Interviewer: The target is a DUF192 domain-containing protein from Gammaproteobacteria.
Target sequence: MGRLGRGWLLMLALFAVTPLQAQAIQAMLGGHSFQLELVADPDSRRQGLMGRTDLAAGEGMLFDFPEGTRPVIWMRNMQISLDLLFVDENARLVQIFAKVPPCAAPPCALYQADQALRFVIEVPPGTAEKLGLEVGDRLDLADHQLSPPPPY
Starting binder, a 70-residue minibinder: QEVKSLEDYKPVNYQGVDKDGKEYSLPLYGMSKEDREEFIEMLKNSPELLEEVIEMHEKNPKVKIYFLGQ

In silico complex, binder last:
């Protein structure tokens, strides 16, 4: 008579569908921690925060642009207001558009960079005022500015 | 929803004539075809916005305009 073997190691294959997670960076803005969703390709930049009905304190989005780019932003298809932080290749804040509202219908206001820059950061409205952010500030982007810019 | 390709994001050089009869050229980068058509239509109907875009581009004529149409 053979003895029963020990075999209780059940390899449960989890077939759960894992949603795609966007890349994020941990930033410090005015001494406060932010989790910024990184968007560095044309499709993710185009999507941005469209369709979002809220954006929590300490959350935002970091747009990363190709070299030699001057971003122009409109708030068409947005449902929430934002602060727009325009940031150069050295992580220096160079323009602020505070409490910018959604555009309900064209013509939309245009929020234009006045120079080539590398990043736009989008955060809840009033963030820049609450945290005392000013043009000229160097932001802590976890050294992301040291990485190569996206090629497109 | 259509999957965009890199072909859709190639620069398009939009040419026109402003309200004063001056010709202009805007290299529009980073826009899907649909977003670019909407942006151009808005500019055609909004002379003040068109002037803002032209003026800012002329300060940095070699820098690409990267439209972020969210």
């Amino acid at each position: 008579m053979g003895r029963l073997g020990r075999g209780w190691l059940l390899m449960l294959a989890l077939f759960a569908v894992t949603p795609l997670q966007a890349q994020a960076i941990q930033a410090m803005l005015g001494g406060h921690s932010f989790q910024l969703e990184l968007v560095a390709d044309p499709d993710s930049r185009r999507q941005g925060l469209m369709g979002r009905t809220d954006l929590a304190a300490g959350e935002g989005m970091l747009f990363d642009f190709p070299e030699g780019t001057r971003p122009v932003i409109w708030m068409r298809n947005m449902q929430i207001s934002l602060d727009l932080l325009f940031v150069d290749e050295n992580a220096r804040l160079v323009q602020i558009f505070a409490k910018v509202p959604p555009c309900a219908a064209p013509p939309c206001a245009l929020y234009q960079a006045d120079q080539a820059l590398r990043f736009v950061i989008e955060v809840p409205p009033g963030t820049a005022e609450k945290l005392g952010l000013e043009v000229g500030d160097r932001l802590d982007l976890a050294d992301h500015q040291l990485s190569p810019p996206p090629p497109y | 929803q259509e999957v965009k390709s890199l072909e859709d994001y190639k620069p398009v050089n939009y040419q026109g004539v402003d309200k004063d009869g001056k010709e202009y050229s805007l290299p529009l980068y980073g826009m899907s075809k649909e977003d670019r058509e909407e942006f151009i239509e808005m500019l055609k109907n909004s002379p003040e916005l068109l002037e803002e875009v032209i003026e800012m581009h002329e300060k940095n004529p070699k820098v690409k305009i990267y439209f972020l149409g969210q």
Structures and outcomes here are all computed, not measured: each effect rests on how a structure prediction model scores the interface. First comes Met42Ile/Ser46Ile/Glu52Ile, with Met42 in helix 1, Ser46 in the following loop and Glu52 in helix 2. How does that mutant do?

Designer: Predicted binding is far weaker, so the start remains the best design so far. There, Met42 packs on the target's Trp74, Pro107, Cys108 and Leu110, the backbone of Glu52 hydrogen-bonds to target Gln112, and Ser46 only grazes Pro107. The mutant yields no pose the model trusts, so its new contacts can't be read. Perhaps isoleucine's different shape fills Met42's place poorly, but three mutations share the result.

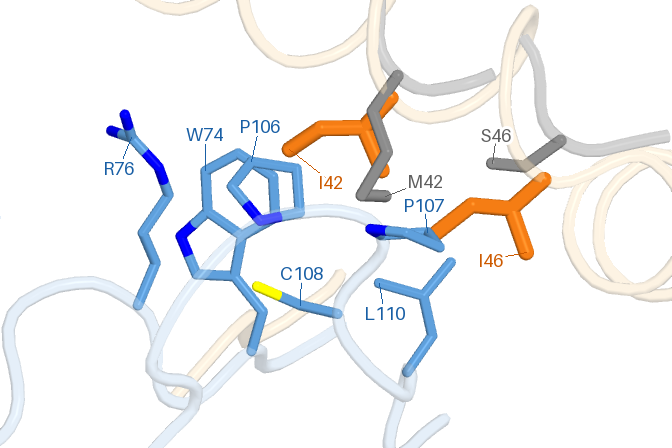
Met42Ile and Ser46Ile, old side chains in gray and new ones in orange, near the target's Trp74, Arg76, Pro106, Pro107, Cys108 and Leu110 in blue. Each close-up shows one of several predicted models, with close polar atoms joined by dashes; the description keeps to bonds found in a majority of the models.

Interviewer: Still on the starting design, take Leu49Met/Leu68Lys. Leu49 is in helix 2, Leu68 in strand 3.

Designer: This mutant ranks far lower and is dropped. Leu49 packs on target Leu110, while Leu68 lies against Arg45, Phe63 and Ile73 and pairs through its backbone with Val72. Again the model has no reliable pose for the mutant. A likely factor is Lys68, which would bring a positive charge to a largely greasy patch that also holds the positive Arg45.

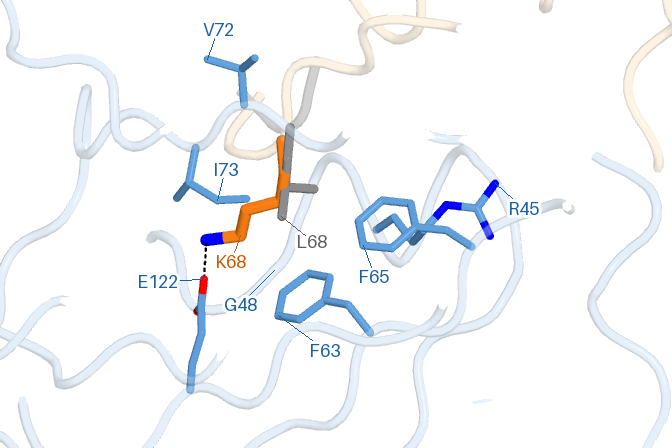
Leu68Lys, with the target's Arg45, Phe63, Phe65, Val72, Ile73 and Glu122.

Interviewer: And Leu49Phe/Met56Asp, both in helix 2, on that same starting design?

Designer: Much weaker predicted binding, and nothing is carried forward. Before the change, Leu49 touches target Leu110, and Met56 packs on Arg70, Gln112 and Asp114. Afterwards the pose can't be trusted. Aspartate is smaller than methionine and charged, so it probably gives up packing surface; the part played by Phe49 can't be separated out.

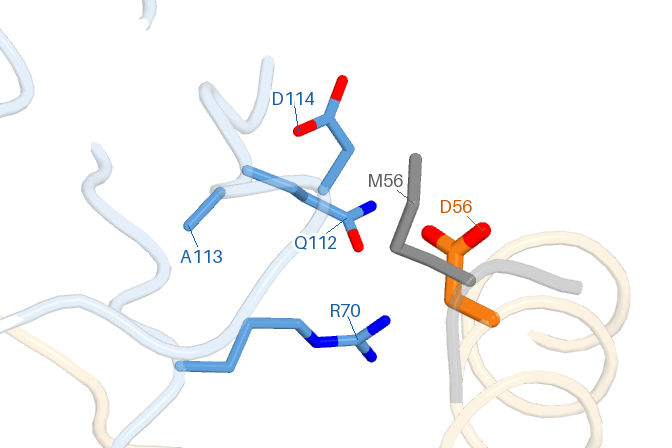
Met56Asp, with the target's Arg70, Gln112, Ala113 and Asp114.

Interviewer: Next is Leu6Lys/Glu38Lys, again from the start. Leu6 sits in the N-terminal loop and Glu38 in helix 1.

Designer: It ranks far lower. In the starting design Leu6 packs on target Tyr152, and Glu38 packs on Trp74 while forming a salt bridge with Arg76. With no dependable pose for the mutant, the loss can only be inferred: Lys38 would set a positive charge where a negative one had been pairing with arginine.

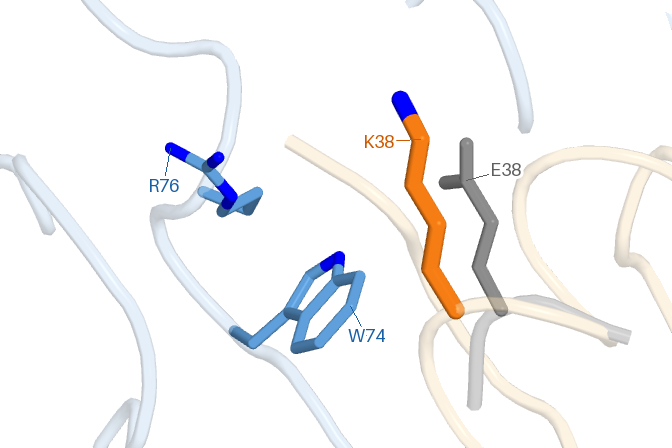
Glu38Lys, with the target's Trp74 and Arg76.

Interviewer: The start is still the reference, then. What about Tyr66Phe/Leu68Ile, two mutations in strand 3?

Designer: Predicted binding is stronger, and both mutations are kept in the new best design so far. Tyr66 had hydrogen-bonded to target Arg45 and packed on Arg45, Phe65, Pro66 and Thr69; Phe66 packs on Arg70 and Val72 instead. Ile68 shifts from Arg45, Phe63 and Ile73 to Val72 and Trp74. Some contacts vanish nearby, so the list explains the gain only partly. Nonpolar side chains may simply suit this strand, and the pair shares the credit.

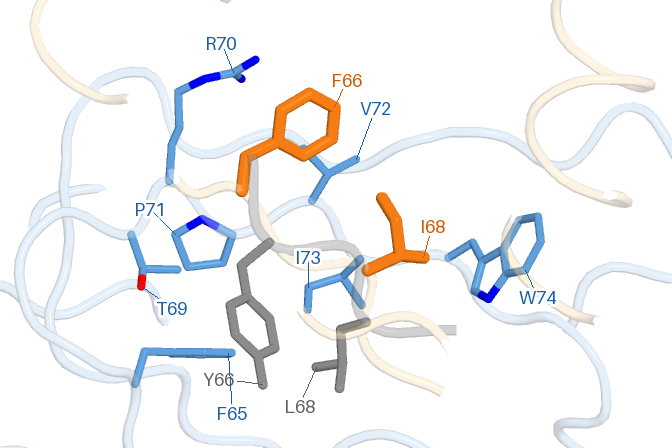
Tyr66Phe and Leu68Ile, with the target's Phe65, Thr69, Arg70, Pro71, Val72, Ile73 and Trp74.

Interviewer: On that updated design, consider Ser46Lys/Ile65Thr, one in the loop between the helices and one in strand 3.

Designer: Far weaker predicted binding, so both are left out. Lys46 actually gains packing on target Pro107. Thr65 keeps backbone pairing with Arg70 and adds Gly68, but loses Ile65's packing on Thr69. Elsewhere, Tyr9 comes off Asp43, and Met56 and Asn60 come off Arg70. Threonine's smaller, more polar side chain may cost some nonpolar contact, though the two mutations aren't separated.

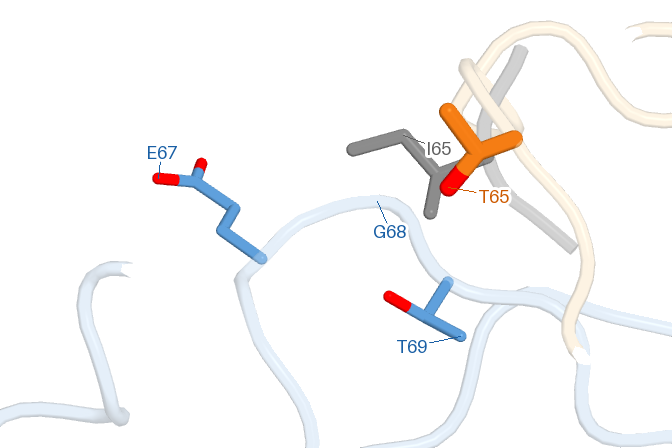
Ile65Thr, with the target's Glu67, Gly68 and Thr69.

Interviewer: Then Asp35Glu/Glu52His, in helices 1 and 2. The first keeps its charge.

Designer: Even so, the mutant ranks far lower. Glu35 retains both the packing and the salt bridge with target Arg46, and His52 gains a hydrogen bond to Gln112, which Glu52 barely reached. Met42 adds Pro106, while Tyr9 loses Asp43 and Met56 loses Arg70. Those contacts don't account for so large a drop.

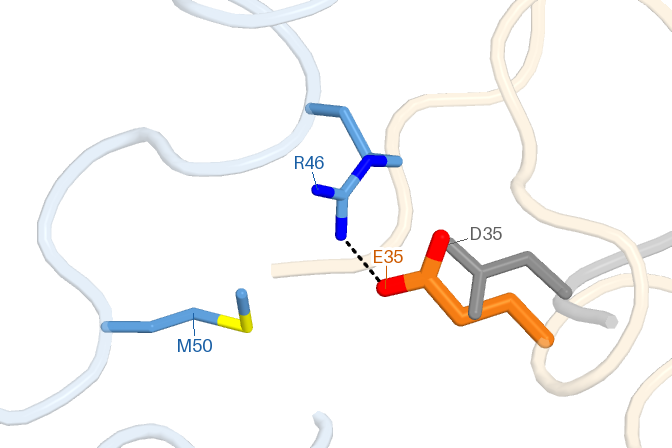
Asp35Glu, with the target's Arg46 and Met50.

Interviewer: Now two positions in the N-terminal loop, Gln1Pro/Tyr9His.

Designer: Predicted binding drops sharply, and the best design so far is unchanged. Residue 1 has no lasting target contact either way. Tyr9 packs on the target's Pro42, Asp43 and Arg46 and hydrogen-bonds to Asp43; His9 gives up all of that and rests on Tyr152. The smaller histidine ring may not span the same surface.

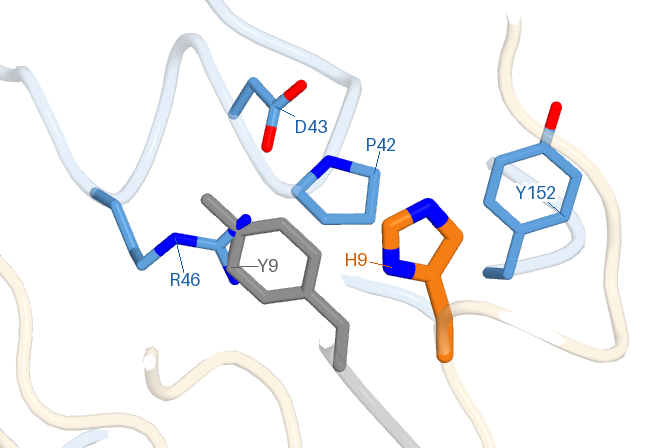
Tyr9His, with the target's Pro42, Asp43, Arg46 and Tyr152.

Interviewer: Phe39Met/Phe67Trp trades two aromatic residues, in helix 1 and strand 3.

Designer: It ranks lower, though not by the wide margin of the other rejected mutants. Met39 still packs on target Trp74 and Leu110. Trp67 keeps Phe65 and adds Arg45 and Thr69, along with backbone pairing to Arg70. Against that, Tyr9 loses Asp43 and Val63 loses Arg70. With more contacts gained than lost, the interface doesn't explain the result.

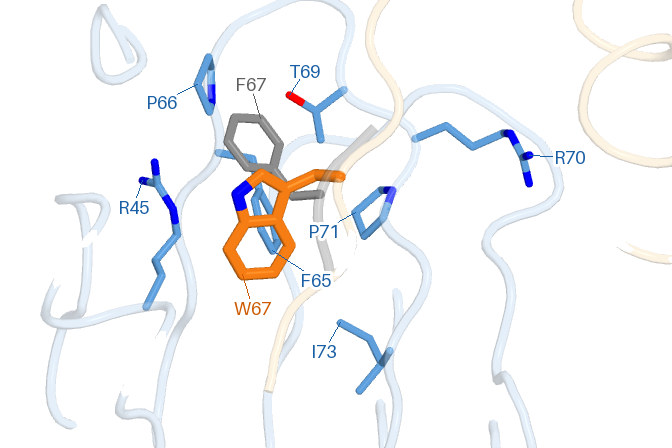
Phe67Trp, with the target's Arg45, Phe65, Pro66, Thr69, Arg70, Pro71 and Ile73.

Interviewer: And the triple mutant Lys4Arg/Glu38Asp/Val53Ile, spread over the N-terminal loop, helix 1 and helix 2?

Designer: Far weaker in the predictions, so it goes no further. Asp38 holds the salt bridge with target Arg76 but no longer packs on it, plausibly because aspartate is shorter than glutamate. Arg4 ends up near Arg46, a like charge, where Lys4 had only grazed Asp43. Ile53 makes slight contact at best, as Val53 did. Glu52 gains a hydrogen bond to Gln112, and no single mutation can be blamed.

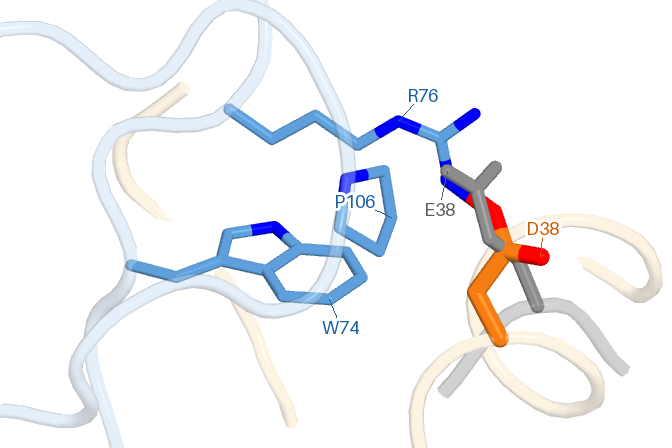
Glu38Asp, with the target's Trp74, Arg76 and Pro106.

Interviewer: Asp35Glu returns in Glu34Trp/Asp35Glu, neighbors in helix 1. Does the new partner matter?

Designer: This mutant also ranks far lower. Glu34 has no steady target contact beforehand, while Asp35 packs on and salt-bridges Arg46. This time the model offers no pose worth reading. Trp34 removes a negative charge near a positive arginine, which might contribute, but Asp35Glu has now appeared in two poor mutants without ever being tested alone.

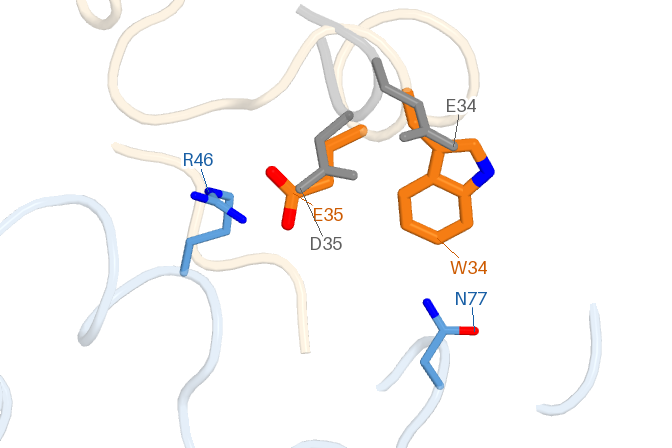
Glu34Trp and Asp35Glu, with the target's Arg46 and Asn77.

Interviewer: What do two tryptophans do, in Phe39Trp/Gln70Trp, at helix 1 and the end of strand 3?

Designer: Predicted binding is much weaker, and the reference stays put. Phe39 had packed on target Trp74 and Leu110. Gln70 had packed on Met78 and hydrogen-bonded to Glu122. No trustworthy pose shows what replaces them; tryptophan is far bulkier than glutamine, so crowding at position 70 is one possibility.

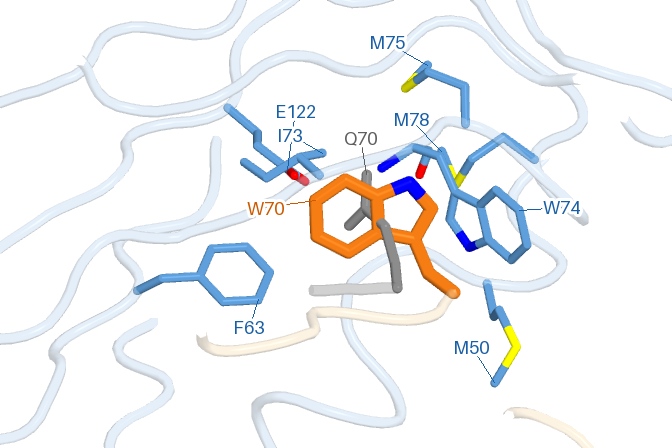
Gln70Trp, with the target's Met50, Phe63, Ile73, Trp74, Met75, Met78 and Glu122.

Interviewer: Next, Tyr24Val/Ser32Asp/His57Tyr: strand 2, the loop before helix 1, and helix 2.

Designer: This one ranks higher, and all three mutations join the best design so far. Asp32 forms a salt bridge with target Arg46, which Ser32 merely brushed; opposite charges make that a sensible contributor. Position 24 has no steady contact before or after, and Tyr57 loses His57's faint touch on Arg70. Met56 also gains a backbone hydrogen bond to Arg70 and packing on Val72 and Leu110. The three aren't tested separately.

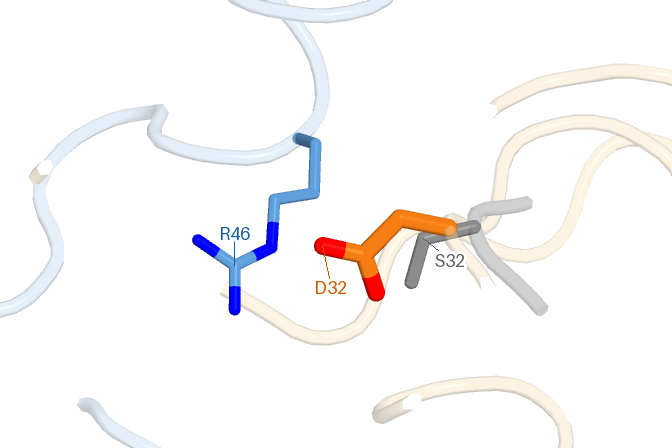
Ser32Asp, with the target's Arg46.

Interviewer: With those in place, take Met56Phe/Gly69Ala/Gln70Leu, in helix 2 and strand 3.

Designer: Predicted binding falls a long way. Phe56 touches only target Arg70, losing Val72, Leu110, Gln112 and the backbone hydrogen bond. Ala69 packs on Trp74, but its backbone no longer bonds to Arg76. Leu70 reaches Phe63 and Ile73 yet loses the side-chain hydrogen bonds to Glu122 and to the backbone of Leu49. A nonpolar leucine can't replace those, though the blame is shared.

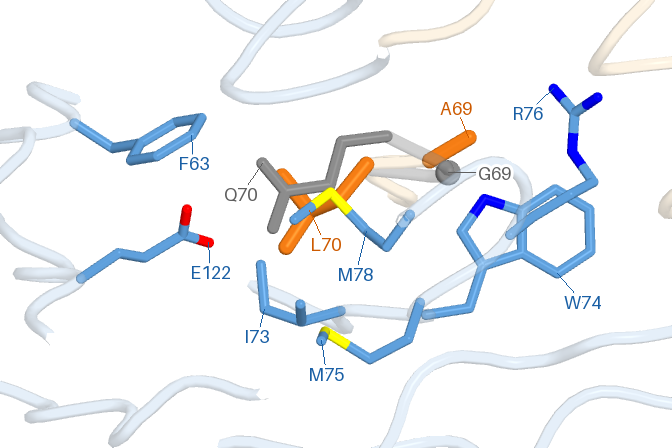
Gly69Ala and Gln70Leu, with the target's Phe63, Ile73, Trp74, Met75, Arg76, Met78 and Glu122.

Interviewer: Glu38Gly/Met42Arg changes two helix 1 residues together.

Designer: It ranks far lower and is discarded. Glu38 had packed on and salt-bridged target Arg76, and Met42 had covered Trp74, Pro106, Pro107 and Cys108. The mutant's pose is too uncertain to read. Glycine has no side chain to pair with Arg76, and Arg42 adds positive charge nearby, so lost charge pairing is a fair inference.

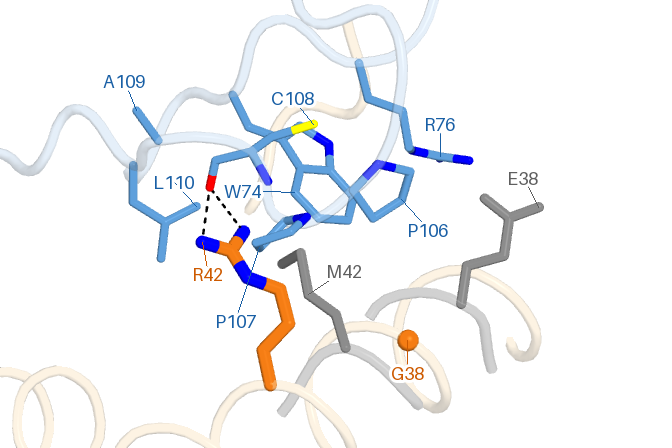
Glu38Gly and Met42Arg, with the target's Trp74, Arg76, Pro106, Pro107, Cys108, Ala109 and Leu110.

Interviewer: Then two loop mutations, Lys4Ser/Asn60Pro, one near the N-terminus and one after helix 2.

Designer: Predicted binding is stronger, so both are carried forward. Oddly, the mutated positions touch less: Ser4 barely meets target Asp43, where Lys4 packed, and Pro60 loses Asn60's packing on Arg70. Glu34 gains a salt bridge with Arg46, and Lys59 now packs on Arg70 despite their like charges. These contacts leave the improvement largely unexplained.

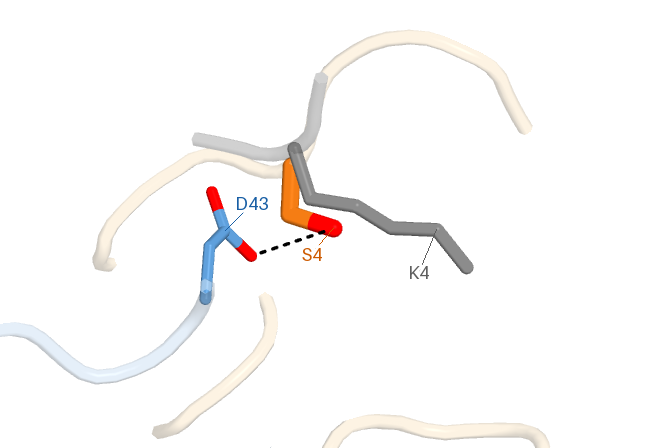
Lys4Ser, with the target's Asp43.

Interviewer: From that design, what of Ser4Glu/Met42Asp/Val63Thr, in the N-terminal loop, helix 1 and the loop before strand 3?

Designer: Much weaker predicted binding. Asp42 gains a salt bridge with target Arg76 but keeps only Pro107 of Met42's packing, losing Trp74, Pro106 and Cys108. Thr63 hardly touches Gly68 and Arg70, where Val63 packed, and Glu4 has no steady contact. The new charge pair apparently doesn't make up for the lost nonpolar surface, with three mutations sharing the outcome.

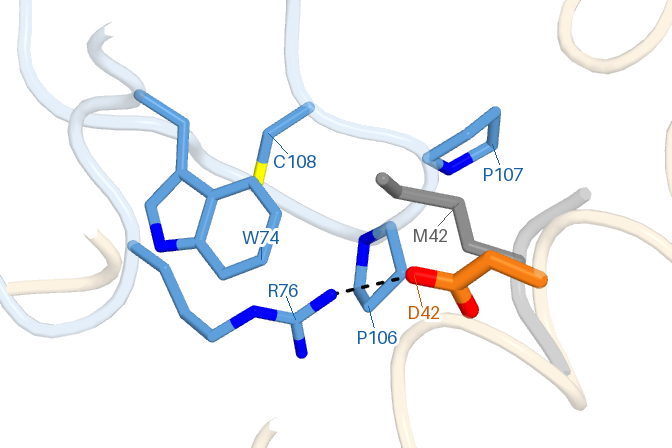
Met42Asp, with the target's Trp74, Arg76, Pro106, Pro107 and Cys108.

Interviewer: And Tyr9Gln/Gln70His, in the N-terminal loop and strand 3?

Designer: It ranks far lower, so the best design so far stands. Gln9 loses every steady contact Tyr9 had with target Pro42 and Asp43, including the hydrogen bond. His70 keeps its hydrogen bond to Glu122 and its packing on Met78, but gives up Gly48 and the side-chain bond to Leu49's backbone. Losing an aromatic ring at position 9 may hurt, though the two mutations can't be told apart.

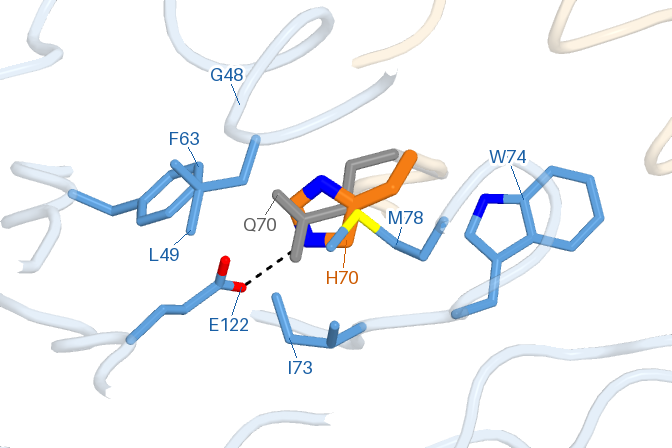
Gln70His, with the target's Gly48, Leu49, Phe63, Ile73, Trp74, Met78 and Glu122.

Interviewer: Which design comes out on top overall?

Designer: The one reached with Lys4Ser/Asn60Pro, which also carries Tyr66Phe/Leu68Ile and Tyr24Val/Ser32Asp/His57Tyr. Its predicted binding is far stronger than the start's, and its modelled interface is confident.
Final binder: QEVSSLEDYKPVNYQGVDKDGKEVSLPLYGMDKEDREEFIEMLKNSPELLEEVIEMYEKPPKVKIFFIGQ

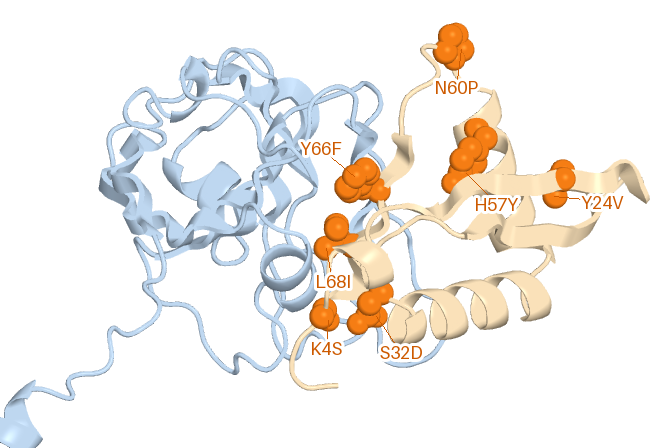
The whole final complex, target in pale blue and binder in pale orange, with the side chains that differ from the start as orange spheres.

Interviewer: So what does this target want from a binder?

Designer: The predictions favor a nonpolar helix face, with Phe39, Met42, Leu49 and Met56 against the target's Trp74, Pro106, Pro107, Cys108, Leu110 and Val72. At position 42, isoleucine, arginine and aspartate all appear in far weaker mutants. Around it, negative charge suits the target's arginines: Asp32 and Asp35 by Arg46, Glu38 by Arg76. Lysine, aspartate and glycine all fare badly at 38, so both charge and length seem to count.

In strand 3, nonpolar Ile65, Phe66, Phe67 and Ile68 look well suited, while Gln70 offers polar contacts to Glu122 and Leu49's backbone that tryptophan, leucine and histidine don't fully reproduce. Tyr9 appears worth keeping for Pro42 and Asp43.

What to avoid is positive charge near Arg45 or Arg76, and trading broad nonpolar contact for a single new charge pair. Most mutations were tested in company, so these are leanings, not proofs, and whether any of these designs really binds is unknown.